Minibinder design against a DUF945 family protein

The target was a DUF945 family protein from Escherichia albertii, and the sequence used may represent one domain of it. Its binding site was a broad, largely hydrophobic surface of strands, helices and loops, with several acidic residues on the helices.

Target sequence: MAICHYNIHNIDPNAFRAFIEYNNTSLRNQLANNPDLIKDENAMDELRVGVLGESLPILLKSEPVIQIPVKWKNTVGELKGHLNIATDDARSVDNSIKSLDLNIFLPFNVIGELEKQINLSEGKNTETAQRMAEQALAEFKDTGQQLDLFKFNDNTASLQLHYEQGKVNFNGNEMTDMAFFMRMARLMP

Starting binder sequence: RFKRAFKKFRRRVKFAFERFQRKGKSKKNKEELLLLYVLATLSFVSDIPGESSSSSFSKFSNFLFN

Predicted starting complex, target first:
Amino acid sequence: MAICHYNIHNIDPNAFRAFIEYNNTSLRNQLANNPDLIKDENAMDELRVGVLGESLPILLKSEPVIQIPVKWKNTVGELKGHLNIATDDARSVDNSIKSLDLNIFLPFNVIGELEKQINLSEGKNTETAQRMAEQALAEFKDTGQQLDLFKFNDNTASLQLHYEQGKVNFNGNEMTDMAFFMRMARLMP
Amino acid sequence: RFKRAFKKFRRRVKFAFERFQRKGKSKKNKEELLLLYVLATLSFVSDIPGESSSSSFSKFSNFLFN
Repeated sequence: MAICHYNIHNIDPNAFRAFIEYNNTSLRNQLANNPDLIKDENAMDELRVGVLGESLPILLKSEPVIQIPVKWKNTVGELKGHLNIATDDARSVDNSIKSLDLNIFLPFNVIGELEKQINLSEGKNTETAQRMAEQALAEFKDTGQQLDLFKFNDNTASLQLHYEQGKVNFNGNEMTDMAFFMRMARLMP
Repeated sequence: RFKRAFKKFRRRVKFAFERFQRKGKSKKNKEELLLLYVLATLSFVSDIPGESSSSSFSKFSNFLFN
């Protein structure tokens, strides 16, 4: 059995509602004007990214301190994540990020047990559920290593991202923000 | 299921970066790209537990990309 706990702190409720309403209205209008978009997964993802980009200033206008702790645990351990964003003075027309911290911690045994429990819930016997979980974990490791997203060790996958003053520390490697963005671009074949 | 999740993450980061290229390299646009990358990453991570999560974060993530 697993327990997931997270929440979002220090967000102006009015700004958050306006952000949600902008996204909903924009998507609804685009689909009304071009109903066939719903059939194209690539086009829908592109639309959603664009709308999110347009709406982020609405969310950030109130100088939020965004803290999103994520925890999911089962009998063998826990998955953890934490996002913390600090922004500049709200009276500035051009709000900016003072600092951003993202930390993610994914123990392989927790992922493996999660997959096993999913397989058991689907009616697989214990031996089959375990074997399928091991295959899924191997897929996670193989694909995750190819994407240069997580730092892998024997027991865990982790991500540490710190941004401040145009500098990024990504999984222990310091670089400029532009160097990080070019590294990110390598995710595109 | 993980291969598909990573494919969605890659696609969303691709669109975020292409948007950044069209808009230019201003500080505002760099911060937007950083935030879109973080949101795509959080969406991926929130999907790892699957439907067992009833948290506000899972609902927020699904809103963003579903």

The binder had 66 residues and three helices. Helix 1 set aromatic and basic side chains against target residues including F140, L147, L187, E41 and D45. Helix 2 lay against strand residues such as target L83, L102 and L161, and helix 3 reached target Y6, F16 and F19. All structures and effects on binding described here were computed by a predictive model, not measured. Each trial added mutations to the baseline, meaning the best design up to that point.

1. T41A, L42Y and F63R together left predicted binding about the same. In helix 2, binder A41 only grazed target L102, where the threonine had packed. Binder Y42 kept the leucine's contacts with target L83 and L102 and hydrogen-bonded to the backbone of I68, G81 and H82. In helix 3, binder R63 held on to target I20 but lost N23 and N24. Gains and losses may have cancelled, and the starting design remained the baseline.

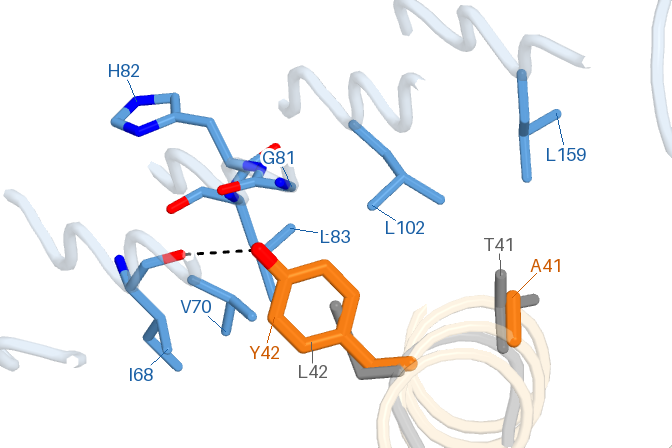
L42Y and T41A are shown with target I68, G81, H82 and L102, with old side chains gray, new ones orange and target residues blue. The close-ups each come from a single predicted structure, whose polar contacts are dashed; some don't hold up in repeat predictions, and the text doesn't count them.

2. V38S, T41A and S56P were predicted to improve binding. In helix 2, binder V38 had touched target L83, L100 and L102, whereas serine touched only L83, and binder A41 drew back from target L102. In helix 3, binder P56 traded packing and a backbone hydrogen bond with target Y6 for packing against C4. Smaller side chains may have seated helix 2 more comfortably, and proline can stabilize the start of a helix, but neither effect was isolated. All three mutations entered the baseline.

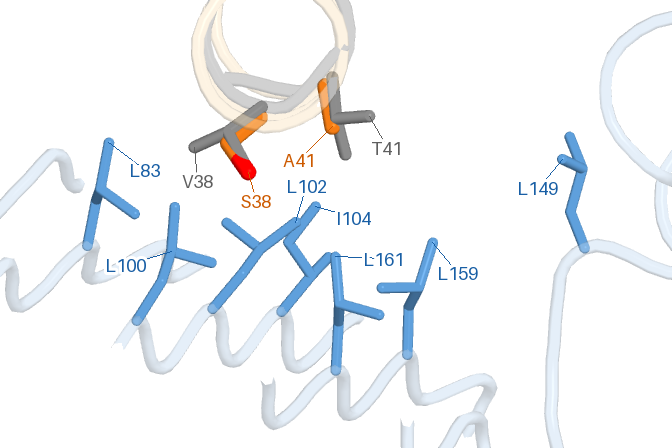
V38S and T41A are shown with target L83, L100, L102 and I104.

3. The calculation disfavored F6Y, L36I and Y37H. In helix 1, the new tyrosine hydrogen-bonded to the backbone of target F140 but lacked the phenylalanine's contacts with L149 and F150. In helix 2, binder I36 met target V49 instead of L52, G53 and L56, and the shorter H37 no longer reached target L161. Poorer hydrophobic packing was a plausible cause, and the mutations were dropped.

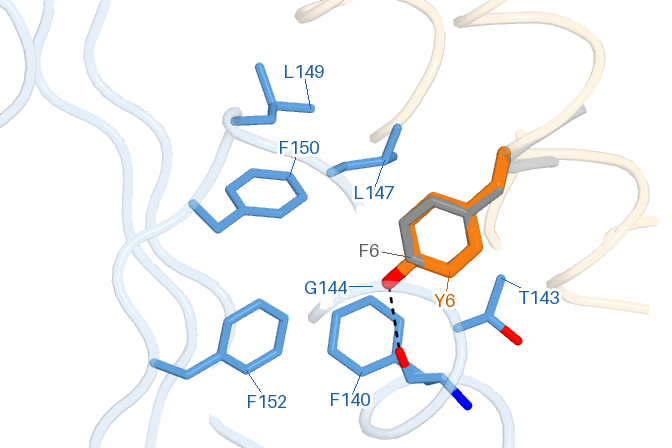
F6Y is shown among target F140, T143, L147, L149 and F150.

4. With F6T, R10M and L42F, predicted affinity was much lower. Binder F6 had fitted among target F140, T143, G144, L147, L149 and F150, of which threonine retained only T143 and L147. Binder M10 still lay against target L147 but lost the arginine's hydrogen bond to the L187 backbone. Binder F42 had the same partners as the leucine, so the helix 1 mutations seemed the likelier cause. None was kept.

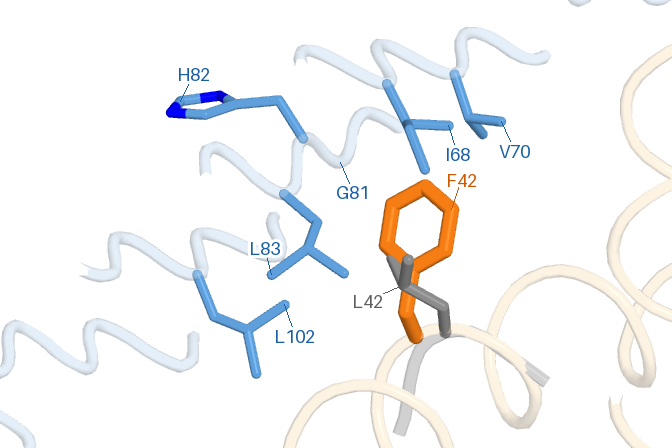
L42F is shown with target I68, V70, L83 and L102.

5. L34V, F44A and F60I had little predicted effect. Binder V34 stayed against target Y163 and F181, exchanging F180 for L100. Alanine at binder position 44 gave up target F140 and F150, while I60 in helix 3 met target F16 in place of Y6, I68 and V70. The contacts did not explain why removing these aromatic rings cost so little. The baseline was unchanged.

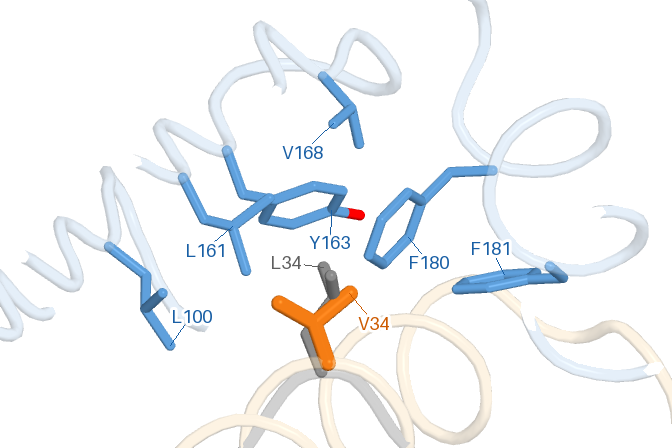
L34V is shown with target L100, Y163, F180 and F181.

6. The predicted effect of R10E, F20M and Y37K was negative. Binder E10 lost the hydrogen bond to the backbone of target L187 and scarcely reached L147, and binder M20 lost the ring's contact with target F181. Binder K37 touched target L149 instead of L161, F180 and M184. Placing a positive charge among these nonpolar residues may have added to the cost of the helix 1 losses. The set was discarded.

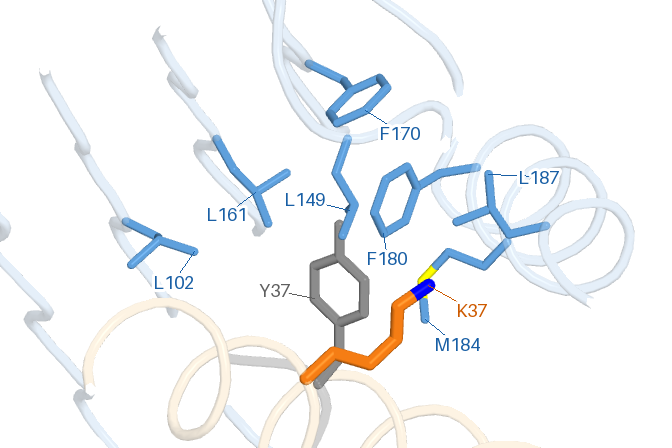
Y37K is shown with target L149, L161, F180 and M184.

7. R10P, L34N and F60L were predicted to diminish binding sharply. Binder P10 touched target M188, giving up L147 and the hydrogen bond to L187. Binder N34 kept target Y163 but lost F180 and F181, and binder L60 met target F16 instead of Y6, I68 and V70. A proline within helix 1 could have distorted it, and a polar amide probably suited the aromatic patch less than leucine did. The baseline stood.

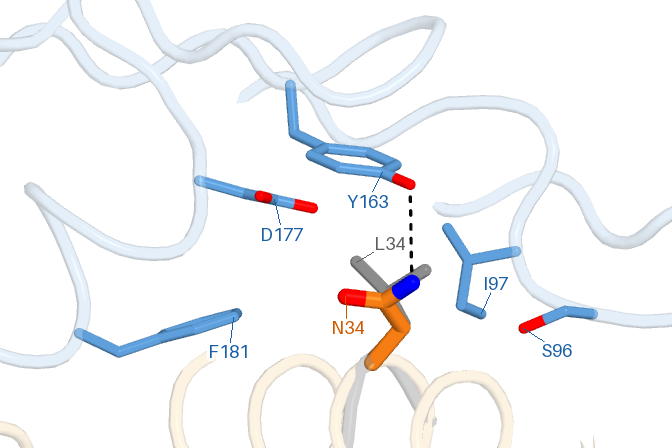
L34N is shown near target Y163, D177 and F181, with the old binder laid onto the new pose.

8. Predicted affinity barely moved with R19K, K25I and F65I. Binder K19 lost the arginine's hydrogen bond to the backbone of target G50, and I25, in the binder loop after helix 1, only brushed target M178. Near the binder's C terminus, I65 left target R48, V49 and L52. These contacts apparently contributed little, or were offset by gains such as a hydrogen bond from binder R11 to target N42. Nothing was carried forward.

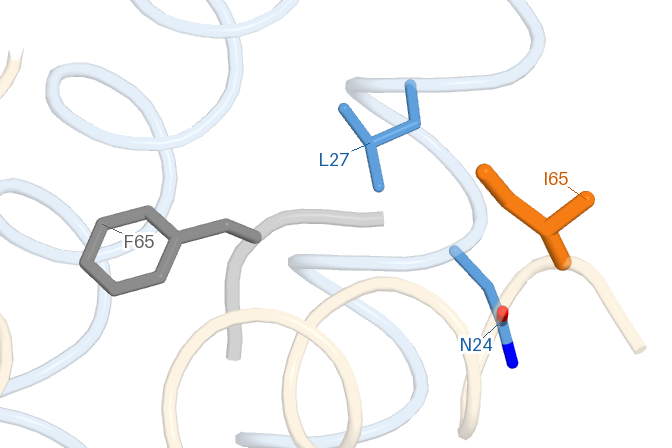
F65I is shown near target N24 and L27, with the old binder superimposed on the new pose.

9. The calculation was indifferent to R1F, R4H and F6Y. Replacing the binder's arginines removed salt bridges to target E115, E122 and E41, which suggested that these pairs were not essential. The tyrosine hydrogen-bonded to the backbone of target F140 and G144 and, unlike in trial 3, preserved packing against L149 and F150. That fit may have compensated for the lost charges, but the baseline did not change.

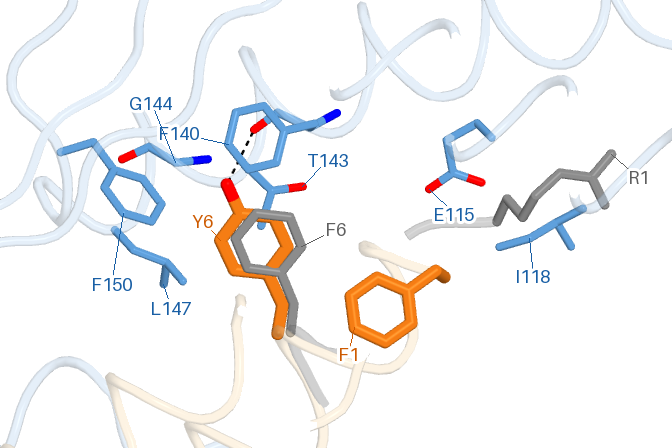
F6Y and R1F are shown with target E115, I118, F140, G144 and F150.

10. R11L, Y37E and L42M were predicted to leave binding much as it was. Binder L11 gave up salt bridges to target E41 and D45 and touched P189 instead. Binder E37 retained only target M184, while M42 matched the leucine's contacts on the target strands, as suited a flexible hydrophobic side chain. Why the glutamate was tolerated in nonpolar surroundings was unclear from the contacts. The mutations were not retained.

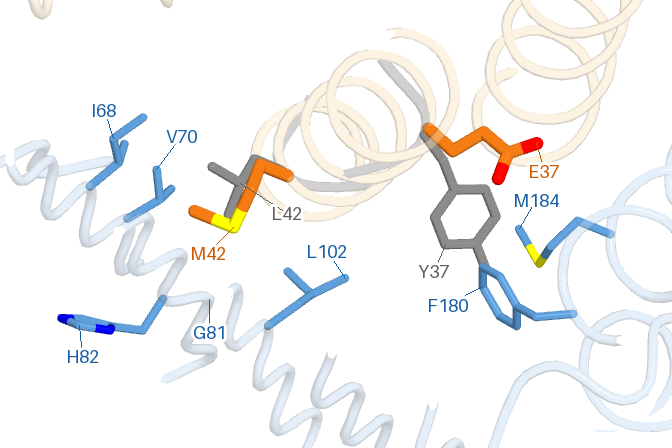
L42M and Y37E are shown with target I68, V70, L102, F180 and M184.

11. For Y37F, S46A and F57S, the predicted effect was neutral. Binder F37 kept target L161, F180 and M184 and added L187, suggesting that this patch did not need the tyrosine hydroxyl. Binder A46 came just within reach of target V70, where serine had made no lasting contact. In helix 3, binder S57 kept target C4 but lost V70, K71 and W72. The baseline stayed in place.

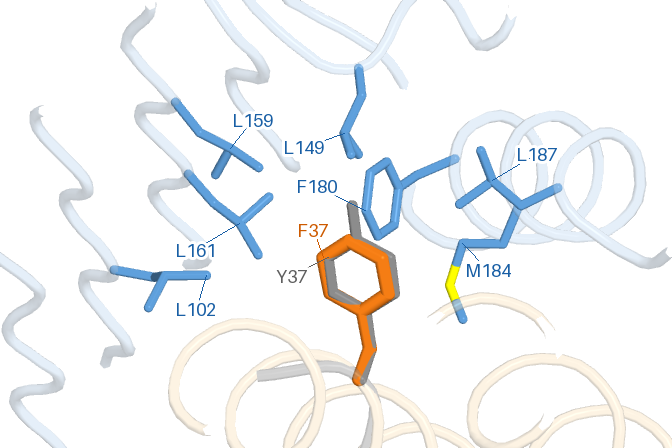
Y37F is shown with target L161, F180, M184 and L187.

12. V13T, R19K and E31V were neither favored nor disfavored by the calculation. Binder T13, similar in shape to valine, stayed on target M184 and exchanged L187 for M188. Binder K19 touched target G50 without the arginine's hydrogen bond. Binder V31 still packed against target I97 but lost the bond to its backbone, along with the S96 contact. Neither hydrogen bond appeared critical, and the mutations were set aside.

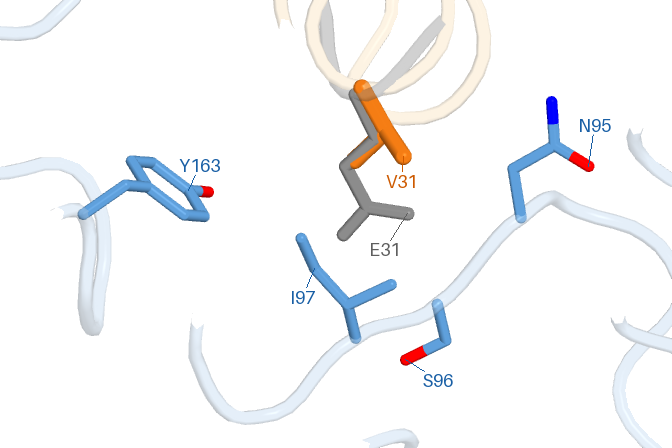
E31V is shown with target N95, S96, I97 and Y163.

13. F2I, F57S and S61L were predicted to boost binding. At the start of helix 1, binder I2 kept target I111 and F140, lost A136, and made a backbone hydrogen bond to E115. Binder S57 replaced aromatic packing against target C4, V70, K71 and W72 with a hydrogen bond to the P69 backbone. Binder L61 lightly touched target V70, where serine had no steady partner. The new hydrogen bonds may have helped, but F57S had also been part of neutral trial 11, so any benefit from it could depend on context. All three mutations joined the baseline.

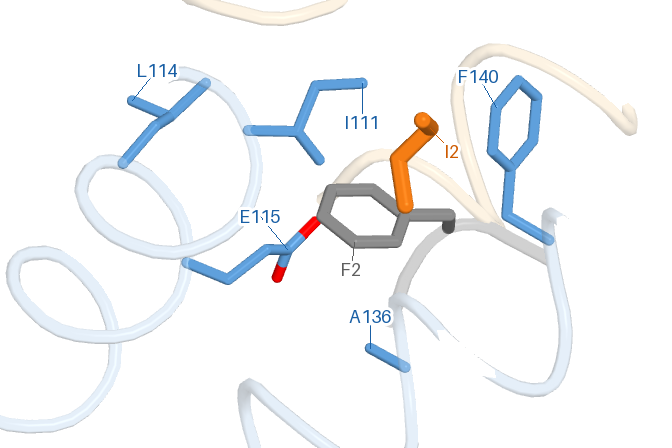
F2I is shown with target I111, E115, A136 and F140.

14. Q21E, L33F and P49L made no appreciable difference to predicted affinity. Binder position 21 had no stable target contact either way, and F33 met target F181 and M184 just as leucine had. At the end of helix 2, binder L49 kept target W72 and added L79, but neighboring binder I48 lost that same leucine. Packing seemed to have been redistributed more than increased, and the baseline was retained.

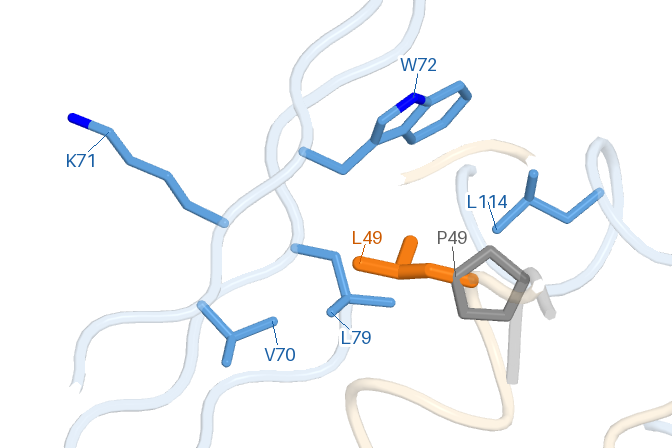
P49L is shown with target V70, W72, L79 and L114.

15. With K25M, E31I and P56N, predicted binding held level. Binder M25 lay against target M178 as lysine had. Binder I31 exchanged the S96 contact and I97 backbone hydrogen bond on the target for packing against Y163, while still touching I97. Binder N56 lost target Y6 and only skimmed C4. Nonpolar contact may have substituted for polar contact at position 31. None of the mutations was adopted.

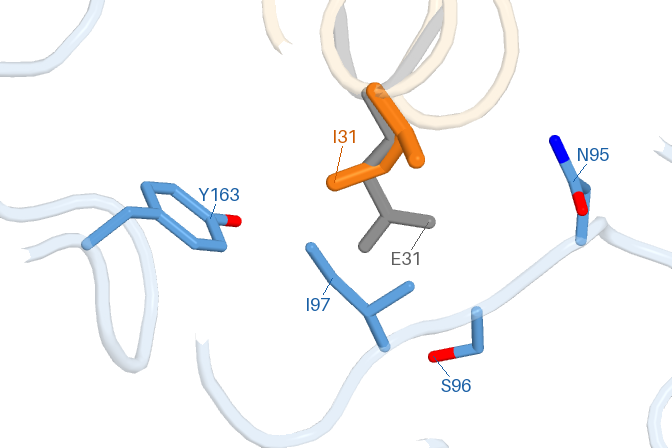
E31I is shown with target S96, I97 and Y163.

16. The calculation showed no clear preference for F17Y, Y37F and S38A. Binder Y17 kept target F181, A185 and M188, binder F37 again added target L187, and binder A38 touched target L83 and L100 as serine had. Each mutation only added or removed a hydroxyl, and the largely preserved packing probably accounted for the result. The baseline remained as it was.

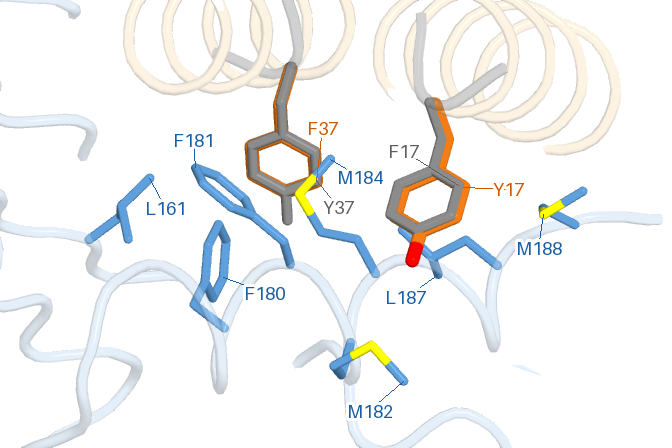
Y37F and F17Y are shown with target L161, F180, F181, M184 and M188.

17. K3E, L36I and P56I left predicted affinity essentially unchanged. Binder E3 placed a negative charge near target E139, which lysine had hardly touched. Binder I36 kept target L52 and traded G53 and L56 for V49, while binder I56 met target I3 and C4 instead of Y6. New packing elsewhere, including binder L39 against target L52, may have balanced any repulsion. The mutations were not kept.

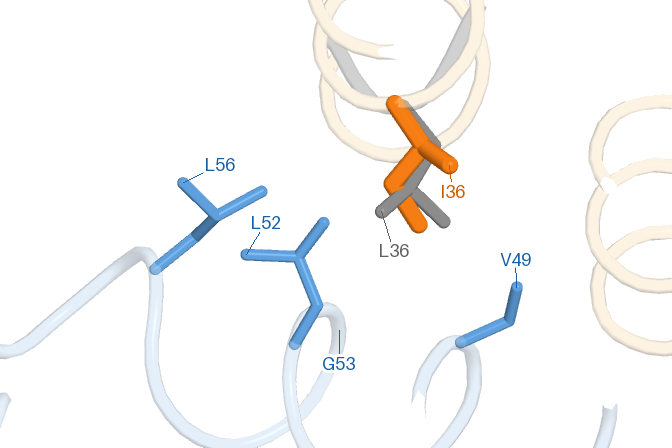
L36I is shown with target V49, L52, G53 and L56.

The best design overall came from trial 13 and carried F2I, V38S, T41A, S56P, F57S and S61L. It was predicted to bind better than the starting design, and its interface was modelled with confidence.

Final binder sequence: RIKRAFKKFRRRVKFAFERFQRKGKSKKNKEELLLLYSLAALSFVSDIPGESSSSPSSKFLNFLFN

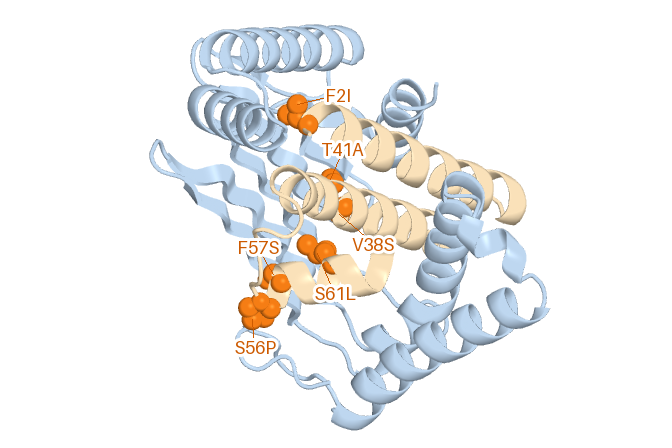
The whole final complex is shown with the target pale blue, the binder pale orange and side chains that differ from the start as orange spheres.

The predictions favored a broad hydrophobic interface, although mutations always came in groups and preferences at single positions remained inferences. In helix 1, they favored an aromatic ring at binder position 6, against target T143, L147 and L149, and arginine at position 10, which both packed against target L147 and hydrogen-bonded to the L187 backbone. In helix 2, they were consistent with nonpolar side chains at binder positions 33 to 36, against target F181, Y163, I97 and L56, and with tyrosine or phenylalanine at 37, beside target F180 and M184. Binder position 42 accepted leucine, methionine or tyrosine on the target strands.

The predicted gains came with small residues at binder positions 38 and 41 plus proline at 56, and with isoleucine at 2, serine at 57 and leucine at 61. Salt bridges from binder positions 1, 4 and 11 and hydrogen bonds from 19 and 31 seemed replaceable. The predictions argued against sets that replaced binder R10, especially alongside a small residue at 6 or with proline at 10 and a polar residue at 34, and against sets that placed histidine or lysine at 37.